User: The target is a peptidyl-prolyl cis-trans isomerase from Verrucomicrobiota: MSRHVVSFHYTLRDPSGQVLDMSGGSEPVSYLEGSGQIIDGLDEQLRGVAAGTKTRVVVPAEKAYGVPDAAMIHKLPRSQIPFEGELKVGDRFQTEPDPGAPVVTIAAVDGDEVTLDANHPLAGVDLTFDVEIVAVRAATEEELAHGHAHGGDGHSHGQGEGECGCGGGGQCSSDK

The starting nanobody is: EVQLVESGGGLVQAGGSLRLSCVASGIGIMFYNMAWYRQPPGNERDWVATIFLLETNYADSVKGRFTVSRDNAKNTLYLQMNSLEPEDTATYYCWDTGRRIWGQGTLVTVSS

Folding the sequences together gives this model.
Amino acid sequence: MSRHVVSFHYTLRDPSGQVLDMSGGSEPVSYLEGSGQIIDGLDEQLRGVAAGTKTRVVVPAEKAYGVPDAAMIHKLPRSQIPFEGELKVGDRFQTEPDPGAPVVTIAAVDGDEVTLDANHPLAGVDLTFDVEIVAVRAATEEELAHGHAHGGDGHSHGQGEGECGCGGGGQCSSDK
Amino acid sequence: EVQLVESGGGLVQAGGSLRLSCVASGIGIMFYNMAWYRQPPGNERDWVATIFLLETNYADSVKGRFTVSRDNAKNTLYLQMNSLEPEDTATYYCWDTGRRIWGQGTLVTVSS
């Protein structure tokens, strides 16, 4: 598997054609092939696509944010939800104060019955990307060692800037 | 090998503003549910704001004062904090919800 850094612009839509996200401004976004920096289904479909290509990519839900799990949907009486104030569809809250606790979405409020959905908001949704490939280049030895793309002009400010984002576990900058 | 590194914290007087940054390495953030949490001294971490694609959500205590945003090309998540109050004093953490990764935190102290 050749390892390239791909730079691209995108517009992401749901099946109804509604725009869910787009690359911002004039700056493309970059990723290292096979790194997990983008959704796996998109990474797979952009392999070997040449710079200058404009294409539409459909990523099925199972290769995007996954299929919904009915076990993650719960219907409860309002009295069993430990949250003060009015609950509105689309509101999000954690079931416990623990920072790692799951976040759930209010999927429905029907009288006293509240439907809670702990699925990813786009579970079950096929994604359509309109993509323009801006550049494709070989990954540098540093990028391969780190497992991610470095921004296209990350070195334009000169040598010697402190490096962060190296080891796993997120402690690079705190080692001082 | 994923890292989230927060910066921009510091000492600020009540009514002031700060912008926090969270730079991601080893992952892209553009398609993932990202959040800010804060931990006041001696307390548990509280949710502050979430961003996913074009959607943002905020805790009631910060609505209208805080804005979450991101710059996908710089792989950076931001929290703009305006009209700061002493109760906003906390260590602020960046959180990747789907991959369950915490940043190291940046301290914000708001004095009267």
């Amino acid at each position: 598997m050749s390892r390239h850094v791909v730079s691209f612009h995108y517009t992401l839509r749901d099946p109804s054609g509604q725009v869910l996200d787009m690359s911002g401004g004039s700056e493309p976004v970059s990723y290292l092939e096979g790194s997990g920096q983008i959704i796996d289904g998109l990474d797979e479909q952009l392999r070997g696509v040449a710079a200058g290509t404009k294409t539409r990519v459909v990523v099925p839900a199972e290769k995007a944010y996954g299929v919904p799990d009915a076990a993650m949907i719960h219907k409860l009486p309002r009295s069993q939800i430990p949250f003060e104030g009015e609950l509105k569809v689309g509101d999000r809250f954690q079931t416990e104060p623990d920072p790692g606790a799951p976040v759930v979405t209010i999927a429905a409020v029907d009288g006293d019955e509240v439907t809670l959905d702990a699925n990813h908001p786009l579970a079950g949704v096929d994604l359509t990307f309109d993509v323009e490939i801006v550049a494709v280049r070989a990954a540098t030895e540093e990028e391969l060692a780190h497992g991610h793309a470095h921004g296209g002009d990350g070195h334009s400010h000169g040598q010697g800037e402190g490096e962060c984002g190296c080891g796993g576990g997120g402690q690079c900058s705190s080692d001082k | 090998e994923v890292q989230l590194v927060e910066s921009g914290g510091g000492l600020v007087q009540a009514g002031g503003s700060l912008r926090l940054s969270c730079v991601a390495s080893g992952i892209g953030i553009m398609f993932y549910n990202m959040a800010w949490y804060r931990q006041p001294p001696g307390n548990e971490r509280d949710w502050v704001a979430t961003i996913f694609l074009l959607e943002t959500n905020y805790a009631d205590s910060v609505k209208g004062r805080f804005t979450v945003s991101r710059d996908n090309a710089k792989n950076t998540l931001y929290l703009q904090m305006n009209s700061l109050e002493p109760e906003d004093t906390a260590t602020y953490y960046c959180w990747d919800t789907g991959r369950r990764i915490w940043g190291q935190g940046t301290l914000v102290t708001v004095s009267s």

How does it sit?

Advisor: All structures and binding changes here are computational predictions, unconfirmed by measurement. Numbering runs sequentially along each chain.

In CDR1, Phe31 nestles among the target's Tyr10, Ile38, Ile39, Leu42 and Phe129, its backbone hydrogen-bonding to Tyr65. In CDR2, Phe52 meets the target's Tyr65, His120 and Leu122, while Leu53 and Leu54 lie along Leu20 and Asp21. Framework Arg70 forms a salt bridge with that aspartate, and Tyr37, Arg45 and Trp102 gather around the target's Pro99.

User: What does the binder's Asn57 to Gln do?

Advisor: The swap is predicted to be tolerated. The pose shifts, but neither amide at this CDR2 position makes lasting target contact. The starting design stays.

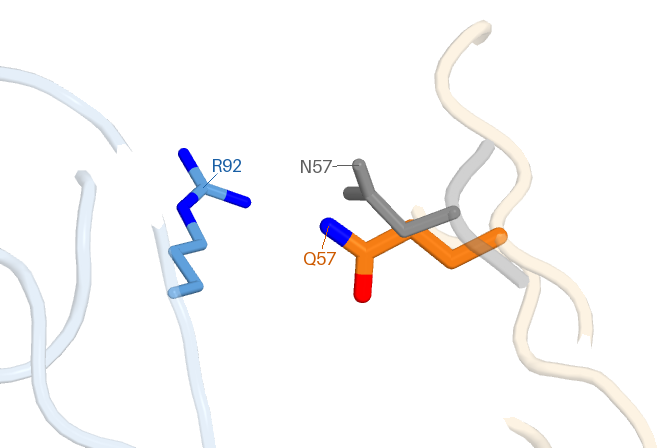
Asn57 to Gln near the target's Arg92, with the old side chain gray, the new one orange and target residues blue. Throughout, dashed lines are the polar contacts of just the one model drawn; only those that persist from model to model count as bonds in the text.

User: And Met30 to Tyr, in CDR1?

Advisor: Predicted affinity falls. Methionine touches the target's Tyr10 and Val29. Tyrosine keeps Val29, adds Ile38 and hydrogen-bonds to the target's Ser30 backbone, but loses Tyr10. A flexible chain may fit here better than a rigid ring.

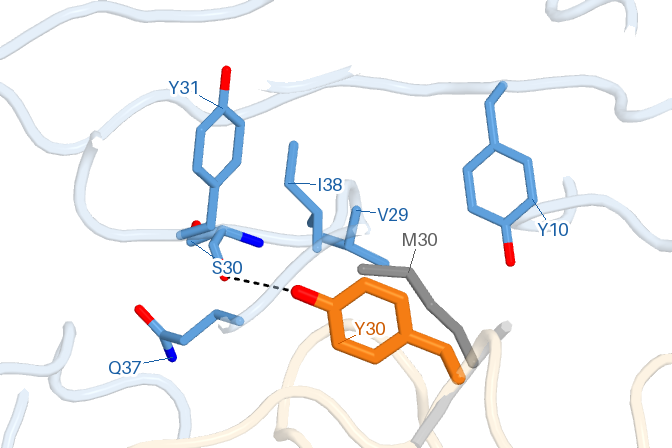
Met30 to Tyr, with the target's Tyr10, Val29, Ser30 and Ile38.

User: What about Phe52 to Asn?

Advisor: This is expected to be a much weaker binder. No reliable pose emerges, probably because a small polar amide cannot replace the ring against the target's Tyr65, His120 and Leu122.

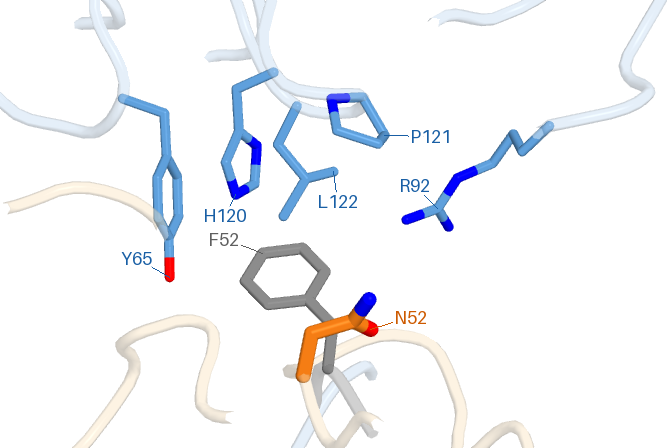
Phe52 to Asn, with the target's Tyr65, His120 and Leu122.

User: How does Asn33 to Tyr fare?

Advisor: Predicted affinity holds about level. Asparagine at this CDR1 position has no stable partner. Tyrosine reaches the target's Val103, while the binder's Met30 loses Tyr10, so gain and loss may cancel. The swap is not kept.

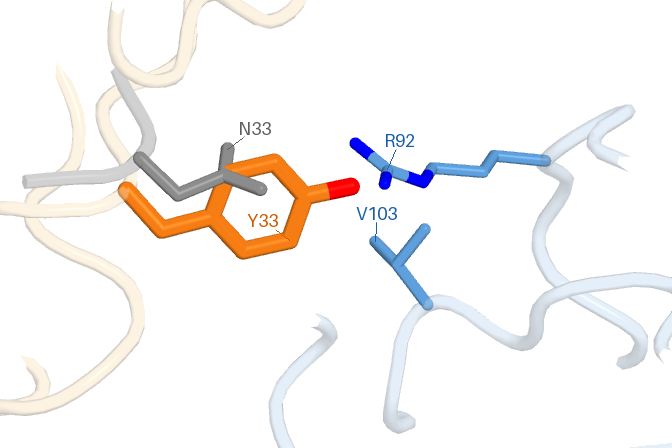
Asn33 to Tyr, with the target's Arg92 and Val103.

User: And Leu54 to Met?

Advisor: It is predicted to be tolerated, and is not carried forward. Methionine, similarly sized and hydrophobic, preserves the contacts with the target's Leu20 and Asp21, including a backbone hydrogen bond to Leu20. The pose moves, and the binder's Met30 and Asn72 lose the target's Tyr10, with Asn72 touching Val29 instead.

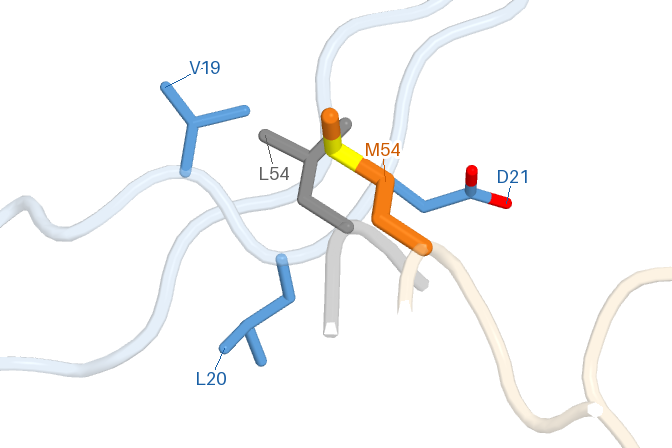
Leu54 to Met, with the target's Val19, Leu20 and Asp21.

User: What happens with Gly26 to His, in CDR1?

Advisor: Affinity is expected to change little, so glycine stays. It only grazes the target's Ser35 and His148. In a shifted pose, histidine rests against the target's His146 and hydrogen-bonds to its backbone, apparently to no net benefit.

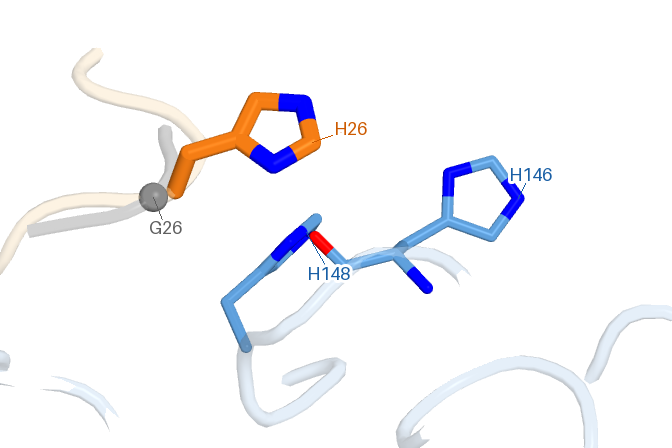
Gly26 to His, with the target's His146 and His148.

User: What about Asn57 to Val?

Advisor: Predicted affinity falls sharply. The complex has no dependable pose, which contacts cannot explain, since asparagine has no steady ones to lose. Valine's branching might disturb the binder's local shape.

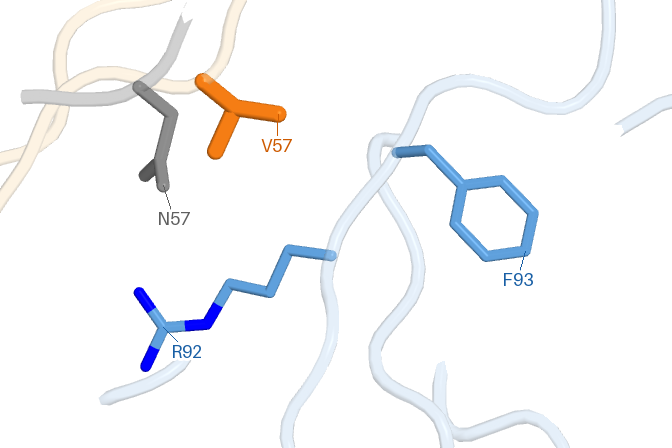
Asn57 to Val, with the target's Arg92 and Phe93.

User: And Phe52 to Ala?

Advisor: The swap is predicted to be severely damaging. As with asparagine, no convincing pose appears. Alanine is nonpolar but tiny, suggesting that the target's Tyr65, His120 and Leu122 need the ring's broad surface.

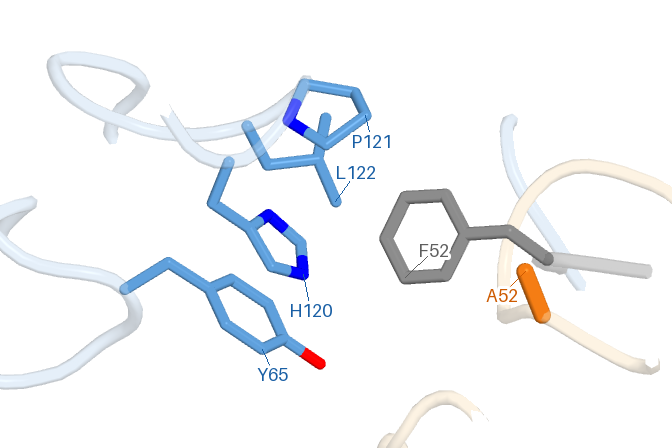
Phe52 to Ala, with the target's Tyr65, His120 and Leu122.

User: How about Phe31 to Ile?

Advisor: It is expected to reduce affinity greatly. The binder finds no trustworthy placement. Although hydrophobic, isoleucine is shorter and branched, and probably cannot fill the target's pocket around Tyr10, Ile39 and Phe129 as the ring does.

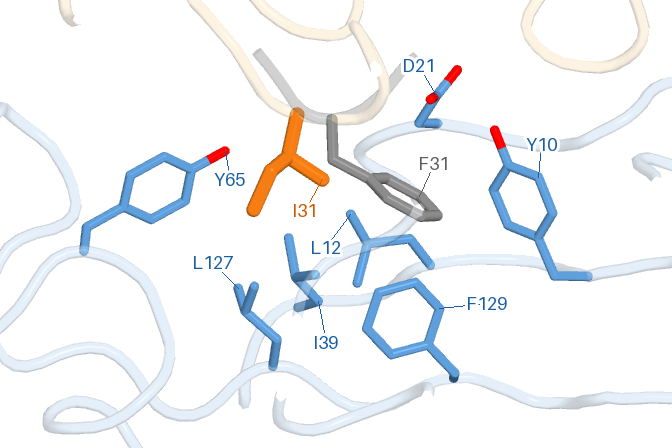
Phe31 to Ile, with the target's Tyr10, Ile39, Tyr65 and Phe129.

User: What does Asn57 to Lys do?

Advisor: This is expected to be a weaker binder. Like asparagine, lysine finds no lasting partner. The pose shifts and the binder's Asn72 loses its hydrogen bond to the target's Tyr10, but that also happens with Leu54 to Met, so the cause is unclear.

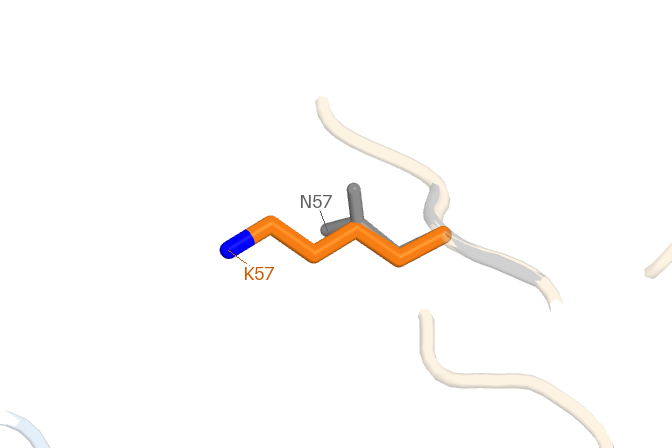
Asn57 to Lys, with the old binder laid onto the new pose and no target residue close enough to draw.

User: And Asn33 to Glu?

Advisor: Predicted affinity rises. Where asparagine has no partner, glutamate forms a salt bridge with the target's Arg92. As the pose adjusts, the binder's Met30 trades the target's Tyr10 for Ile38, and its Arg100 meets the target's Gly100. Since tyrosine brings no gain here, charge pairing is the likely cause. This becomes the best design so far and the base for the next trial.

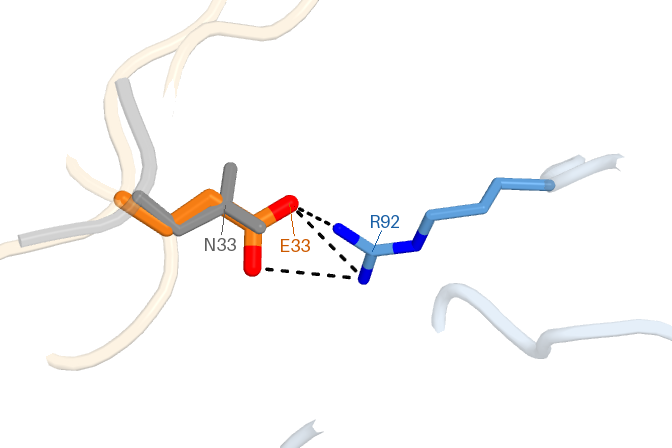
Asn33 to Glu, with the target's Arg92.

User: What about Leu53 to Ile?

Advisor: Against the best design so far, predicted affinity falls steeply. Leucine touches the target's Leu12, Leu20 and Asp21, whereas isoleucine, in a shifted pose, misses Leu12. Branching nearer the backbone probably spoils the fit.

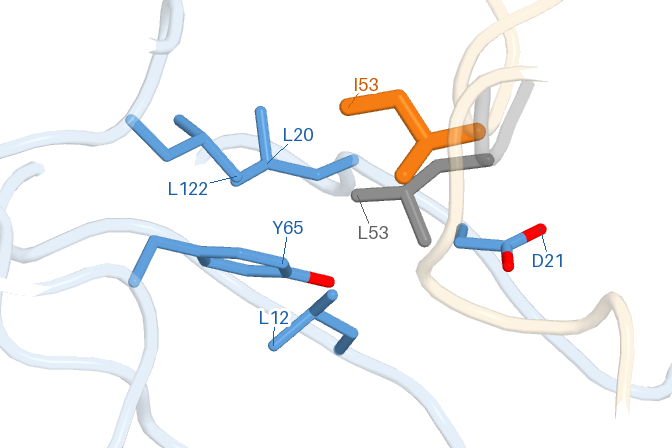
Leu53 to Ile, with the target's Leu12, Leu20 and Asp21.

User: How does Tyr32 to Trp fare, in CDR1?

Advisor: It is expected to enhance affinity. Tyrosine only skims the target's loop from Gly36 to Ile39, while tryptophan settles against Gln37, Ile38 and Ile39. Its larger ring plausibly buries more nonpolar surface. Trp32 joins Glu33 in the best design so far.

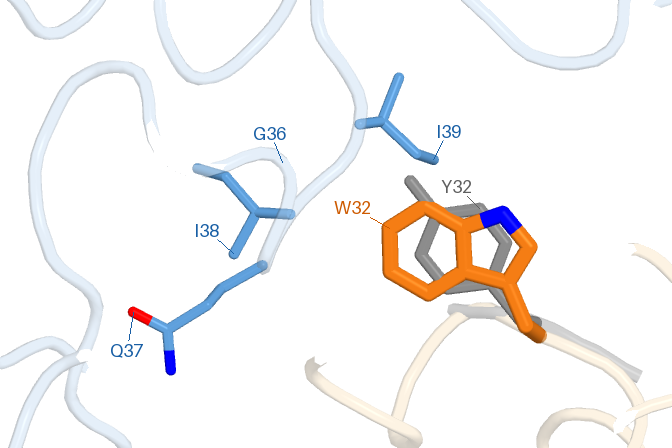
Tyr32 to Trp, with the target's Gly36, Gln37, Ile38 and Ile39.

User: And Leu53 to Gly?

Advisor: This is predicted to be highly damaging. Glycine loses the target's Leu12 and scarcely reaches Leu20 and Asp21. The binder repositions, its Glu44 and Trp47 meeting the target's Pro97 and Gln94 respectively, while Trp32 loses its loop contacts. Leucine seems to help anchor the whole pose.

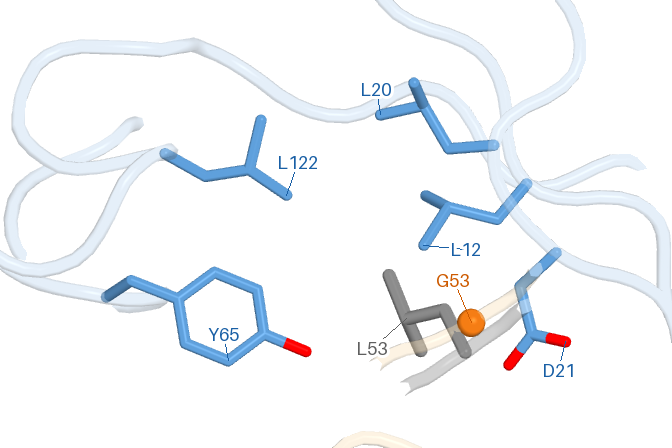
Leu53 to Gly, with the target's Leu12, Leu20 and Asp21.

User: What about Arg99 to Lys, in CDR3?

Advisor: Predicted affinity is essentially unchanged. Arginine merely brushes the target's Gly36 and lysine makes no steady contact, so little seems at stake. Arginine stays.

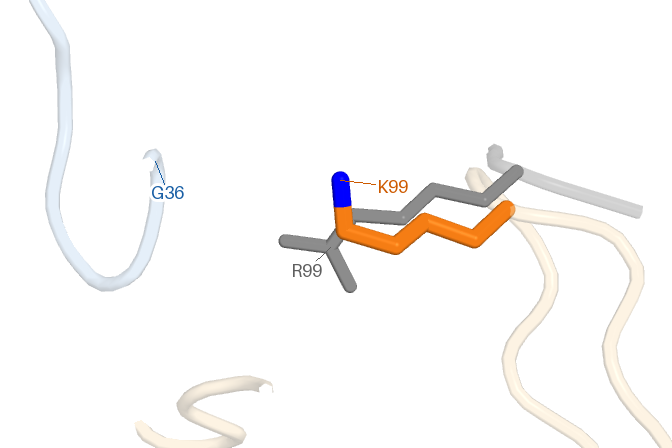
Arg99 to Lys, with the target's Gly36.

User: And Leu54 to Trp?

Advisor: The swap is expected to reduce affinity. Tryptophan keeps leucine's contacts, adds the target's Val19 and Met22, and hydrogen-bonds to Asp21. Those gains do not explain the decline, though with methionine tolerated, the ring may be too bulky.

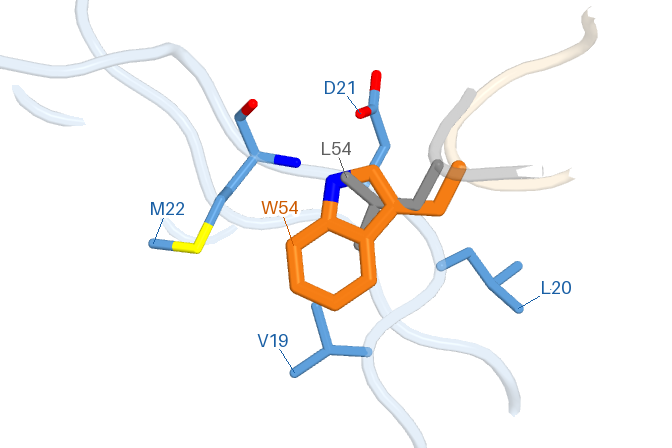
Leu54 to Trp, with the target's Val19, Leu20, Asp21 and Met22.

User: Which design comes out best?

Advisor: The one carrying Asn33 to Glu and Tyr32 to Trp: EVQLVESGGGLVQAGGSLRLSCVASGIGIMFWEMAWYRQPPGNERDWVATIFLLETNYADSVKGRFTVSRDNAKNTLYLQMNSLEPEDTATYYCWDTGRRIWGQGTLVTVSS

It is expected to be a much stronger binder than the start, although its modelled interface is only moderately certain and places the binder's Asp71 near the target's similarly charged Glu27.

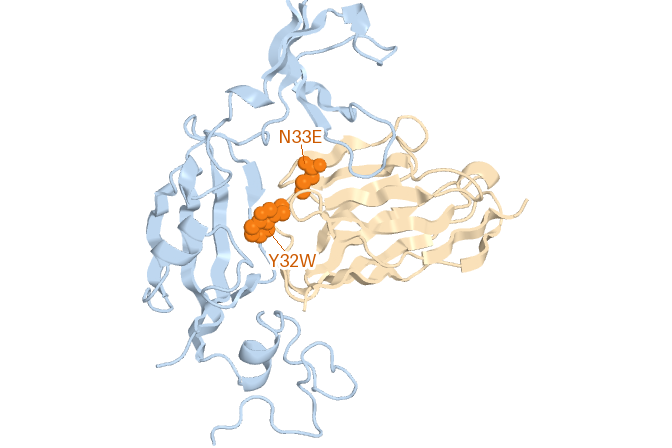
The final complex, with the target pale blue, the binder pale orange and the changed side chains as orange spheres.

User: What does this target want from a binder?

Advisor: The predictions favor closely fitting hydrophobic anchors: Phe31 in the target's pocket around Tyr10 and Phe129, Phe52 against its Tyr65, His120 and Leu122, and Leu53 reaching its Leu12. Around these, they favor a large aromatic at binder position 32 for the target's Gln37 to Ile39, and a negative charge at 33 for its Arg92. Leucine or methionine suits binder position 54, and methionine is preferred to tyrosine at 30.

They argue against shrinking or reshaping the anchors, tryptophan at 54, and valine or lysine at 57, where an amide is safer despite lacking steady target contact. Extra contacts alone do not reliably raise predicted affinity.